# Mutating a nanobody against the strands of TsaE

An arginine on a β-strand, with glutamates close by, was the most distinctive residue of this site. The target was TsaE from Cytophagales, the ATPase subunit of the tRNA threonylcarbamoyltransferase complex, and the binder was a nanobody. All structures and outcomes here reflect a prediction model's view of the interface, and none was measured in a lab.

Target sequence: MEQLQIAGYSLSEIAQVAQKICNFAGEMRIWRFEGEMGAGKTTLIQAVVRALGSSDRVQSPTFGLVNQYQDPHTGEPMYHFDFYRLADEAEAYALGCEEYFDSGAYCFVEWAERIPTLLPAQHLHLRLEILDPEHRTIVVQKYE

Starting nanobody: EVQLVESGGGLVQAGGSLRLSCVASGIIVGDVEMAWYRQPPGNERDWVATIHEEKKIYADSVKGRFTVSRDNAKNTLYLQMNSLEPEDTATYYCWDFLNRIWGQGTLVTVSS

This is the structural model for those sequences.
Amino acid sequence: MEQLQIAGYSLSEIAQVAQKICNFAGEMRIWRFEGEMGAGKTTLIQAVVRALGSSDRVQSPTFGLVNQYQDPHTGEPMYHFDFYRLADEAEAYALGCEEYFDSGAYCFVEWAERIPTLLPAQHLHLRLEILDPEHRTIVVQKYE
Amino acid sequence: EVQLVESGGGLVQAGGSLRLSCVASGIIVGDVEMAWYRQPPGNERDWVATIHEEKKIYADSVKGRFTVSRDNAKNTLYLQMNSLEPEDTATYYCWDFLNRIWGQGTLVTVSS
Repeated sequence: MEQLQIAGYSLSEIAQVAQKICNFAGEMRIWRFEGEMGAGKTTLIQAVVRALGSSDRVQSPTFGLVNQYQDPHTGEPMYHFDFYRLADEAEAYALGCEEYFDSGAYCFVEWAERIPTLLPAQHLHLRLEILDPEHRTIVVQKYE
Repeated sequence: EVQLVESGGGLVQAGGSLRLSCVASGIIVGDVEMAWYRQPPGNERDWVATIHEEKKIYADSVKGRFTVSRDNAKNTLYLQMNSLEPEDTATYYCWDFLNRIWGQGTLVTVSS
């Protein structure tokens, strides 16, 4: 299985970490971020969005469940989903979650275990672990 | 299957040294991010040190006193512990981040 391991990174290294993951990801657009609360999933997603060249957050269409950014080179949207407070999977379905995943846009997904049937089987799996307050480790794997 | 077997623990006086070993099977230690953790009596496990490729990272409490290393020919991870203090008393575990495998642990007791 193709995989990338980045050991013991800090906030000061996060731009380099994000770029390395983007290079590894290739054309994969659906990224699942796994980690406990406080592992730094959102912070890493923001660094990835910046590595892809976006600095502008646009208005979310779904009341805080989805954040939208724009790819400055293509004009295409990038989406960040946070399903922590999702009531049930039917709510994600009603949101049009599958249309987002099928759109070809980047979809960065936190708490994907809340949508076990809607997440595409083919995705980039990023598993963050906390070493201490300042350091994280990540294992990245391509799921097919 | 991946197995990790720690050894080298024991009783040591404060200021002393020990070297812990973690012998691996089912993986190549040079290919995987490996770590040492420790669990003090009655407490949660704490991260101690990580090694991956050329990078070695240490918890603040052990910097300058502990050194993580590996011997690829023996497929073994080491933790050299110097200037031991009573607060270093714990069961020490090696950890494989990729496969999520713990060893059985080896007890280190540091007496004052």

Numbering runs sequentially along each chain, with no antibody scheme. Each candidate was made from the running best and compared with it.

## 1. R100→M

My note on R100→M: predicted to be a much worse binder. In CDR3, R100 had formed a salt bridge with target E34 and lain against target R127 despite their like charges. Methionine kept a long side chain but dropped the charge, and the candidate could not be placed reliably. I suspect the salt bridge outweighed any repulsion.

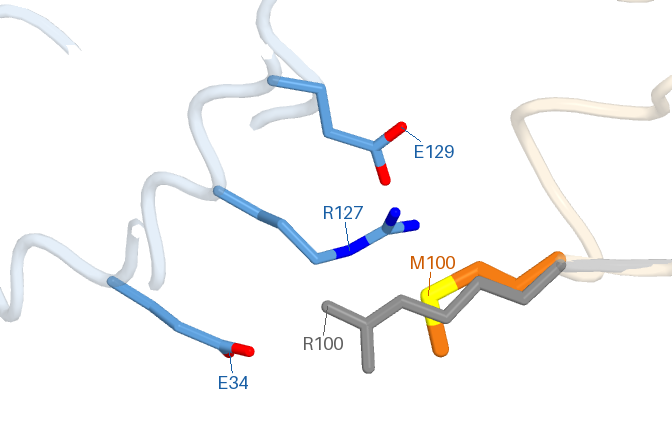
R100→M overlaid on the earlier pose, with the old side chain gray, the new one orange, and target E34, R127 and E129 blue. Each close-up shows one of several predicted models, with close polar atoms joined by dashes; the text goes by what most predictions agree on, which may be fewer bonds.

## 2. V32→L

If I had to sum up the prediction for V32→L, it would be "far worse." V32 in CDR1 had only grazed target Q5, yet with leucine no dependable binding mode emerged. So slight a contact did not explain this, though the larger side chain may have disturbed the loop.

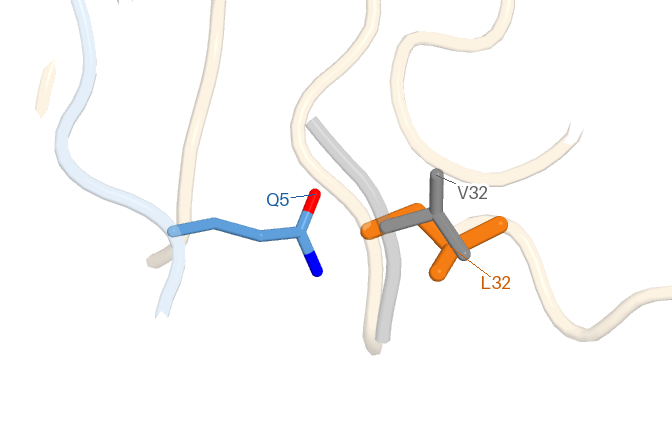
V32→L overlaid on the earlier pose, beside target Q5.

## 3. I57→F

The I57→F candidate was predicted to be much less able to bind. Like isoleucine, phenylalanine at this CDR2 position rested on target A7 and G8, but the binder's K55 lost its hydrogen bond to the A7 backbone. The ring may have shifted the loop enough to pull that lysine away.

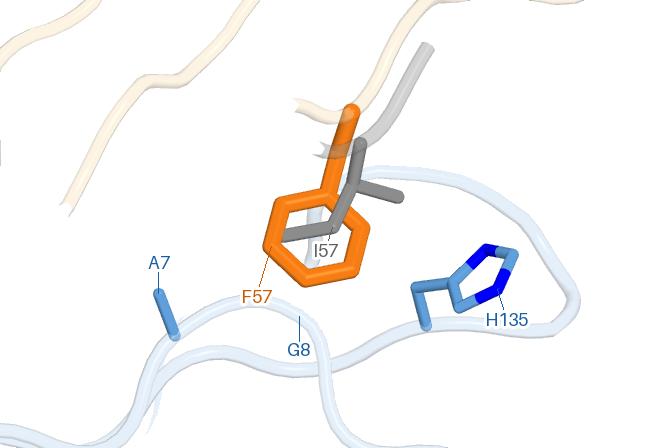
I57→F with target A7, G8 and H135.

## 4. E33→P

What E33→P did to predicted binding was reduce it sharply. E33 in CDR1 had made a backbone hydrogen bond to target Q5, touched A7, and both touched and hydrogen-bonded to T137. The proline candidate had no trustworthy placement. Proline lacks an amide hydrogen and restricts the chain, so it plausibly spoiled the backbone pairing with Q5.

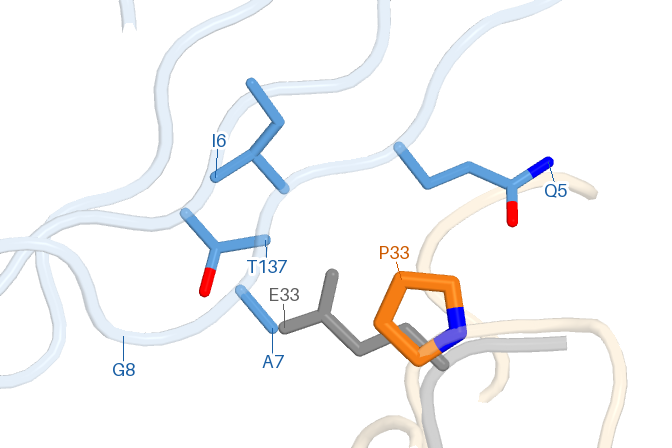
E33→P with target Q5, A7 and T137 among the residues drawn.

## 5. H52→F

The predicted effect of H52→F was stronger binding. In CDR2, histidine had leaned on target Q5 and A7 and hydrogen-bonded to the Q5 backbone. Phenylalanine kept the packing and gave up the bond. A nonpolar ring is cheaper to strip of water, which may have suited the methyl group of A7 and the methylenes of Q5. This candidate became the running best.

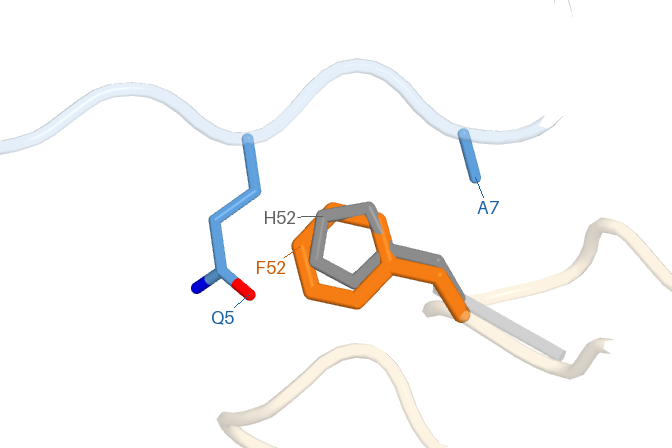
H52→F with target Q5 and A7.

## 6. I57→F

Now alongside F52, the binder bearing I57→F underperformed the running best in the prediction. Isoleucine had been touching target G8 and H135, whereas phenylalanine touched A7 and G8. The binder's K55 again lost its bond to the A7 backbone, and also its salt bridge with target E13. The repeat suggested that a ring here interfered with the lysine.

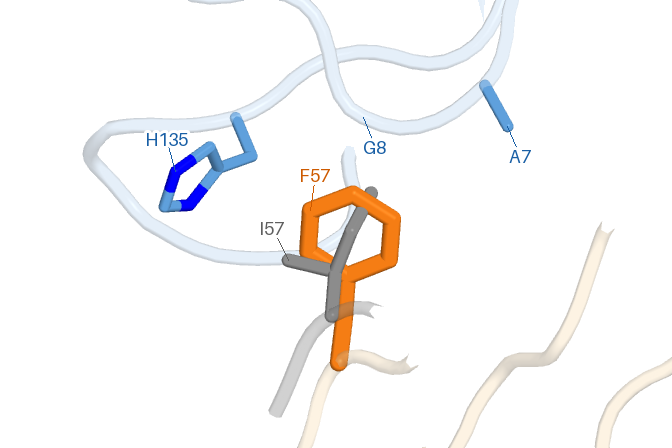
I57→F in the F52 design, with target A7, G8 and H135.

## 7. L98→N

I marked L98→N as predicted to be a far worse binder. L98 in CDR3 had rested on target Q3 while its backbone hydrogen-bonded to R127. With asparagine, the model found no convincing complex. Asparagine has a similar shape but is polar, so the loss of a greasy contact was a reasonable suspect.

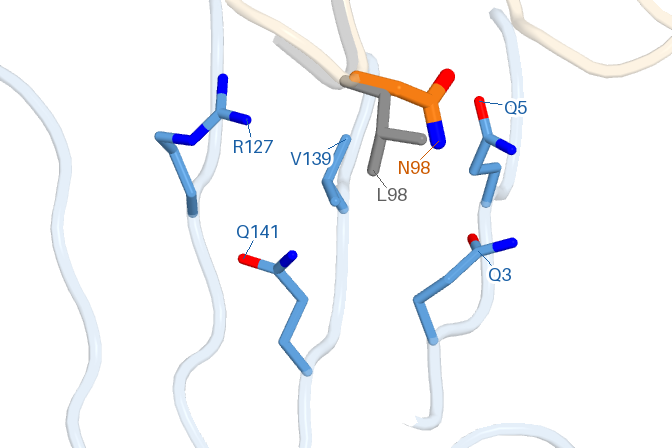
L98→N overlaid on the earlier pose, with target Q3, R127 and V139 among the residues drawn.

## 8. R100→W

In brief, the forecast for R100→W was "much worse." Tryptophan can stack against an arginine such as target R127, but it could not replace the salt bridge to E34, and the binding mode became uncertain. Together with the methionine result, this pointed to a need for positive charge.

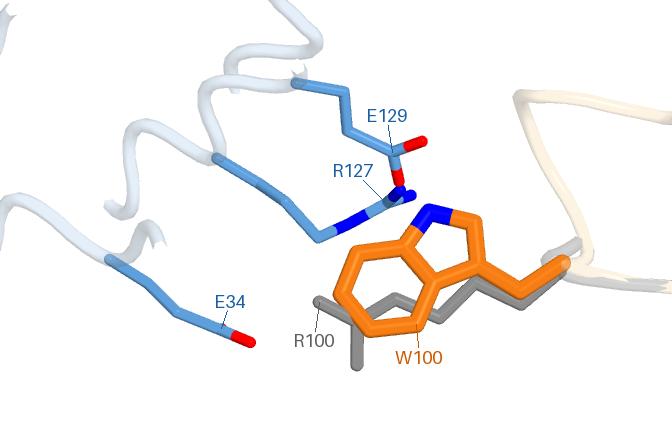
R100→W overlaid on the earlier pose, with target E34, R127 and E129.

## 9. L98→Y

L98→Y was expected to leave the nanobody far less able to bind. Tyrosine kept leucine's contact with target Q3 and the backbone bond to R127, reached V139 and Q141, and hydrogen-bonded to Q141. The binder's R100 even gained a salt bridge with target E129. These contacts did not explain the drop, a reminder that a busier interface need not be a better one.

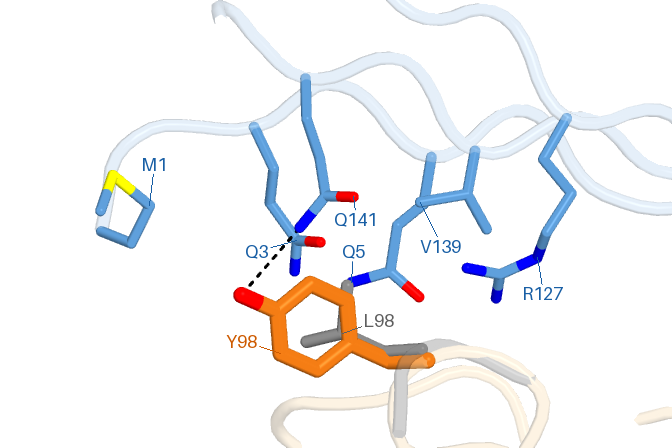
L98→Y with target Q3, R127, V139 and Q141 among the residues drawn.

## 10. F97→S

Relative to the running best, F97→S cut predicted binding steeply. F97 in CDR3 had covered target E129, L131 and T137, with a backbone hydrogen bond to R127. The serine candidate could not be positioned with confidence. Such a small, polar side chain presumably left bare the surface that the ring had buried.

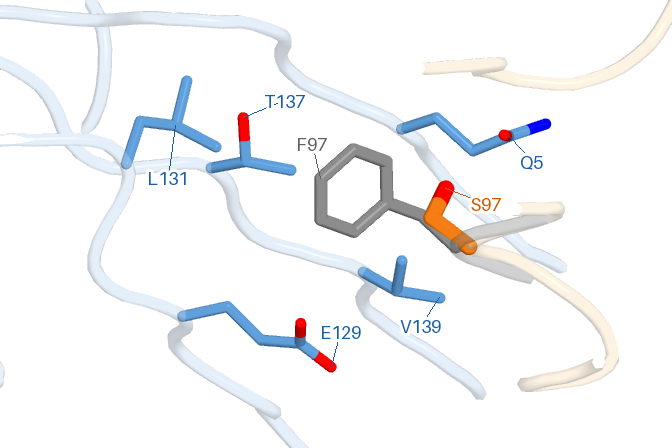
F97→S overlaid on the earlier pose, with target E129, L131 and T137 among the residues drawn.

## 11. E33→V

With E33→V, the computed effect was that binding got stronger. Valine kept the backbone bond to target Q5 and the packing on A7 and T137, lost the hydrogen bond to T137, and added packing on Q5. Elsewhere, the binder's framework Y37 and CDR3 W95 gained hydrogen bonds to target E129, while F97 left L131 and met R127.

My reading was that a β-branched, nonpolar residue suited this strand surface better than a partly buried charge, and let the nanobody settle differently. V33 joined F52 in the running best.

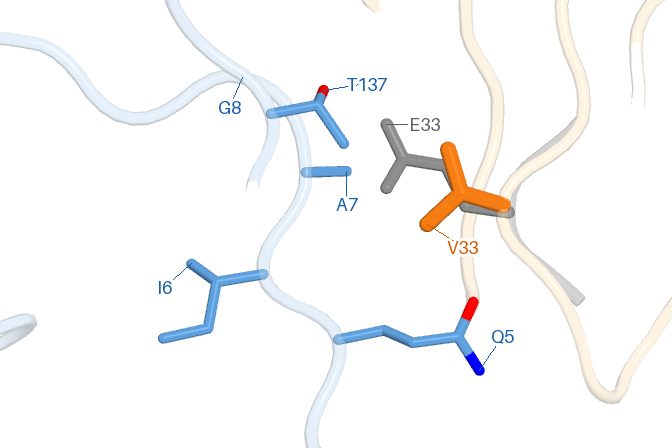
E33→V with target Q5, A7 and T137 among the residues drawn.

## 12. D31→N

The binder bearing D31→N was predicted to perform about like the running best. Both residues made the same backbone hydrogen bond from CDR1 to target Q5, so the side-chain charge seemed to matter little. D31 stayed.

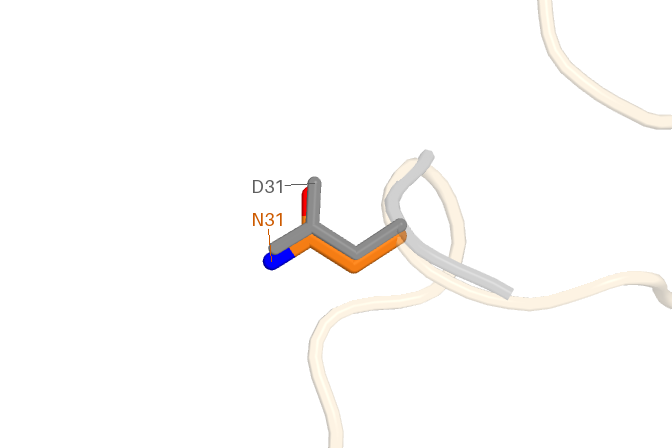
D31→N, with no target residue close enough to be drawn.

## 13. I57→N

My annotation for I57→N read: expected to be a much worse binder. Isoleucine had sat against target G8, while asparagine only brushed A7, G8 and H135. The binder's Y37 and W95 lost their bonds to target E129, and F97 moved from R127 back to L131. A nonpolar contact over the glycine may have helped hold the whole nanobody in position.

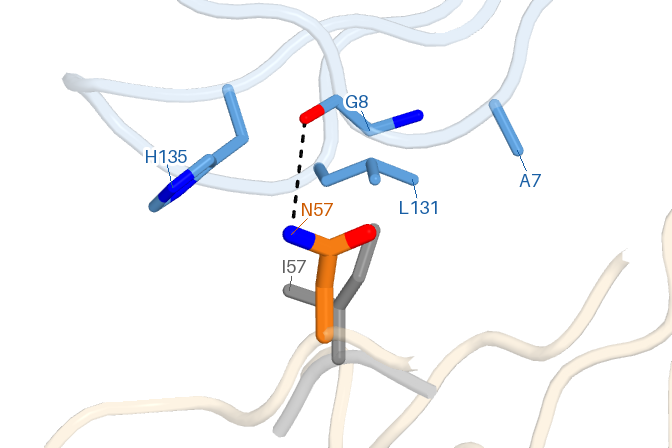
I57→N with target A7, G8, L131 and H135.

## 14. F97→W

Summed up, the computed outcome of F97→W was "far worse." Phenylalanine by now lay across target R127, L128, E129, T137, I138 and V139. Tryptophan kept the backbone bond to R127 and all that packing except I138. So modest a change hardly accounted for the drop, but the larger ring may have fitted less well.

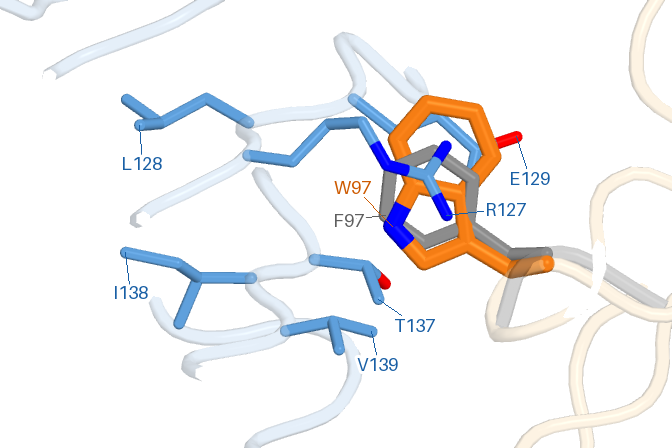
F97→W with target R127, L128, E129, T137, I138 and V139.

## 15. V33→I

The V33→I candidate was predicted to be about as able to bind as the running best. Isoleucine reproduced valine's backbone bond to target Q5 and its packing on Q5, A7 and T137. The extra carbon was apparently tolerated without adding anything, and V33 stayed.

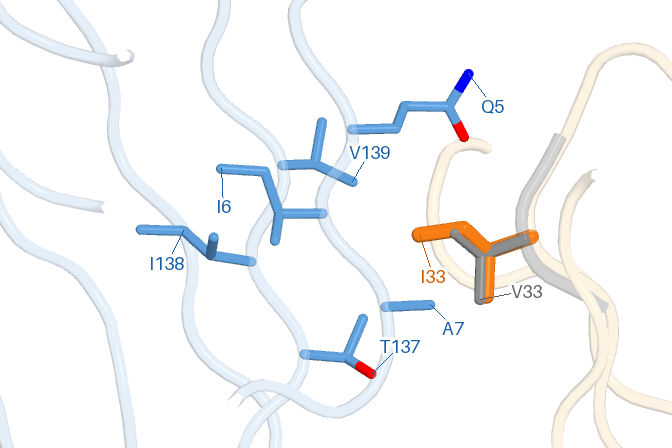
V33→I with target Q5, A7 and T137 among the residues drawn.

## 16. L98→E

What L98→E did to modelled binding was weaken it greatly. In the running best, leucine nestled among target Q3, Q5, V139 and Q141 and kept its backbone bond to R127. Glutamate left the placement unresolved. Burying a carboxylate beside V139 was probably costly, and all the replacements tried here were more polar than leucine.

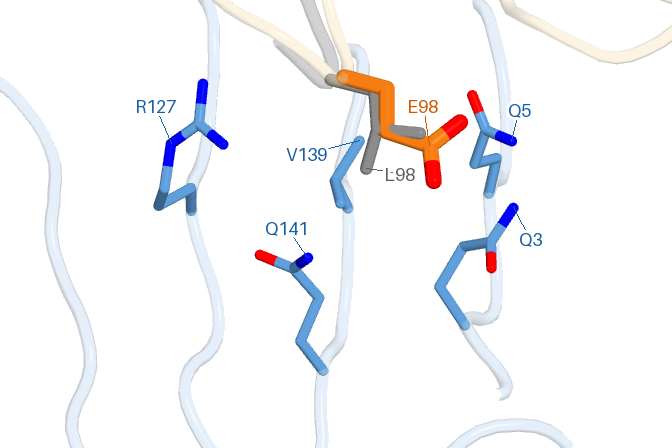
L98→E overlaid on the earlier pose, with target Q3, Q5, R127, V139 and Q141.

## 17. I57→L

The predicted effect of I57→L was weaker binding. Leucine kept the contact with target G8 and added H135. As with asparagine, however, the binder's Y37 and W95 lost their bonds to target E129, and F97 traded R127 for L131. Hydrophobicity alone seemed insufficient, so isoleucine's particular branching probably mattered.

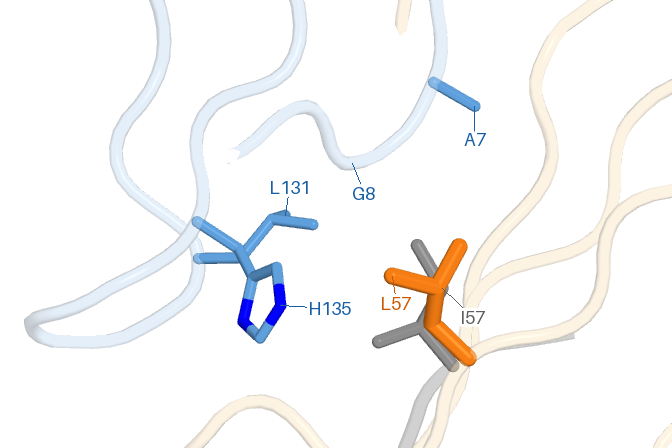
I57→L with target A7, G8, L131 and H135.

## The final design

The overall best carried E33→V/H52→F. It was predicted to be far better than the start, with a confidently modelled interface.

Final nanobody: EVQLVESGGGLVQAGGSLRLSCVASGIIVGDVVMAWYRQPPGNERDWVATIFEEKKIYADSVKGRFTVSRDNAKNTLYLQMNSLEPEDTATYYCWDFLNRIWGQGTLVTVSS

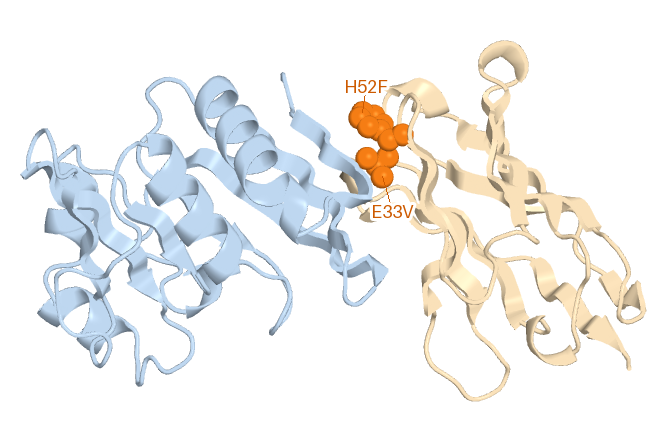
The final complex, with the target pale blue, the binder pale orange, and the side chains that differ from the start as orange spheres.

## What this target wants from a binder

Against target Q5, A7 and T137, the predictions favored nonpolar side chains on the binder: valine or isoleucine at 33 and phenylalanine at 52. Positions 31 and 33 made backbone bonds to Q5, and 31 accepted aspartate or asparagine. Proline at 33 and leucine at 32 were strongly disfavored.

In CDR2, they favored isoleucine at 57 over target G8, ahead of leucine, phenylalanine or asparagine. Its neighbor K55 reached the target's A7 and G8 backbone and E13, though K55 itself was never varied.

Around target R127, they favored leaving CDR3 intact: phenylalanine at 97, leucine at 98, and arginine at 100 to pair with E34. The binder's Y37 and W95 at target E129, and its W47 on L131 and D132, completed the interface but were not mutated. On this evidence, the changes to avoid were a smaller or larger residue at 97, polar groups at 98, and loss of the charge at 100.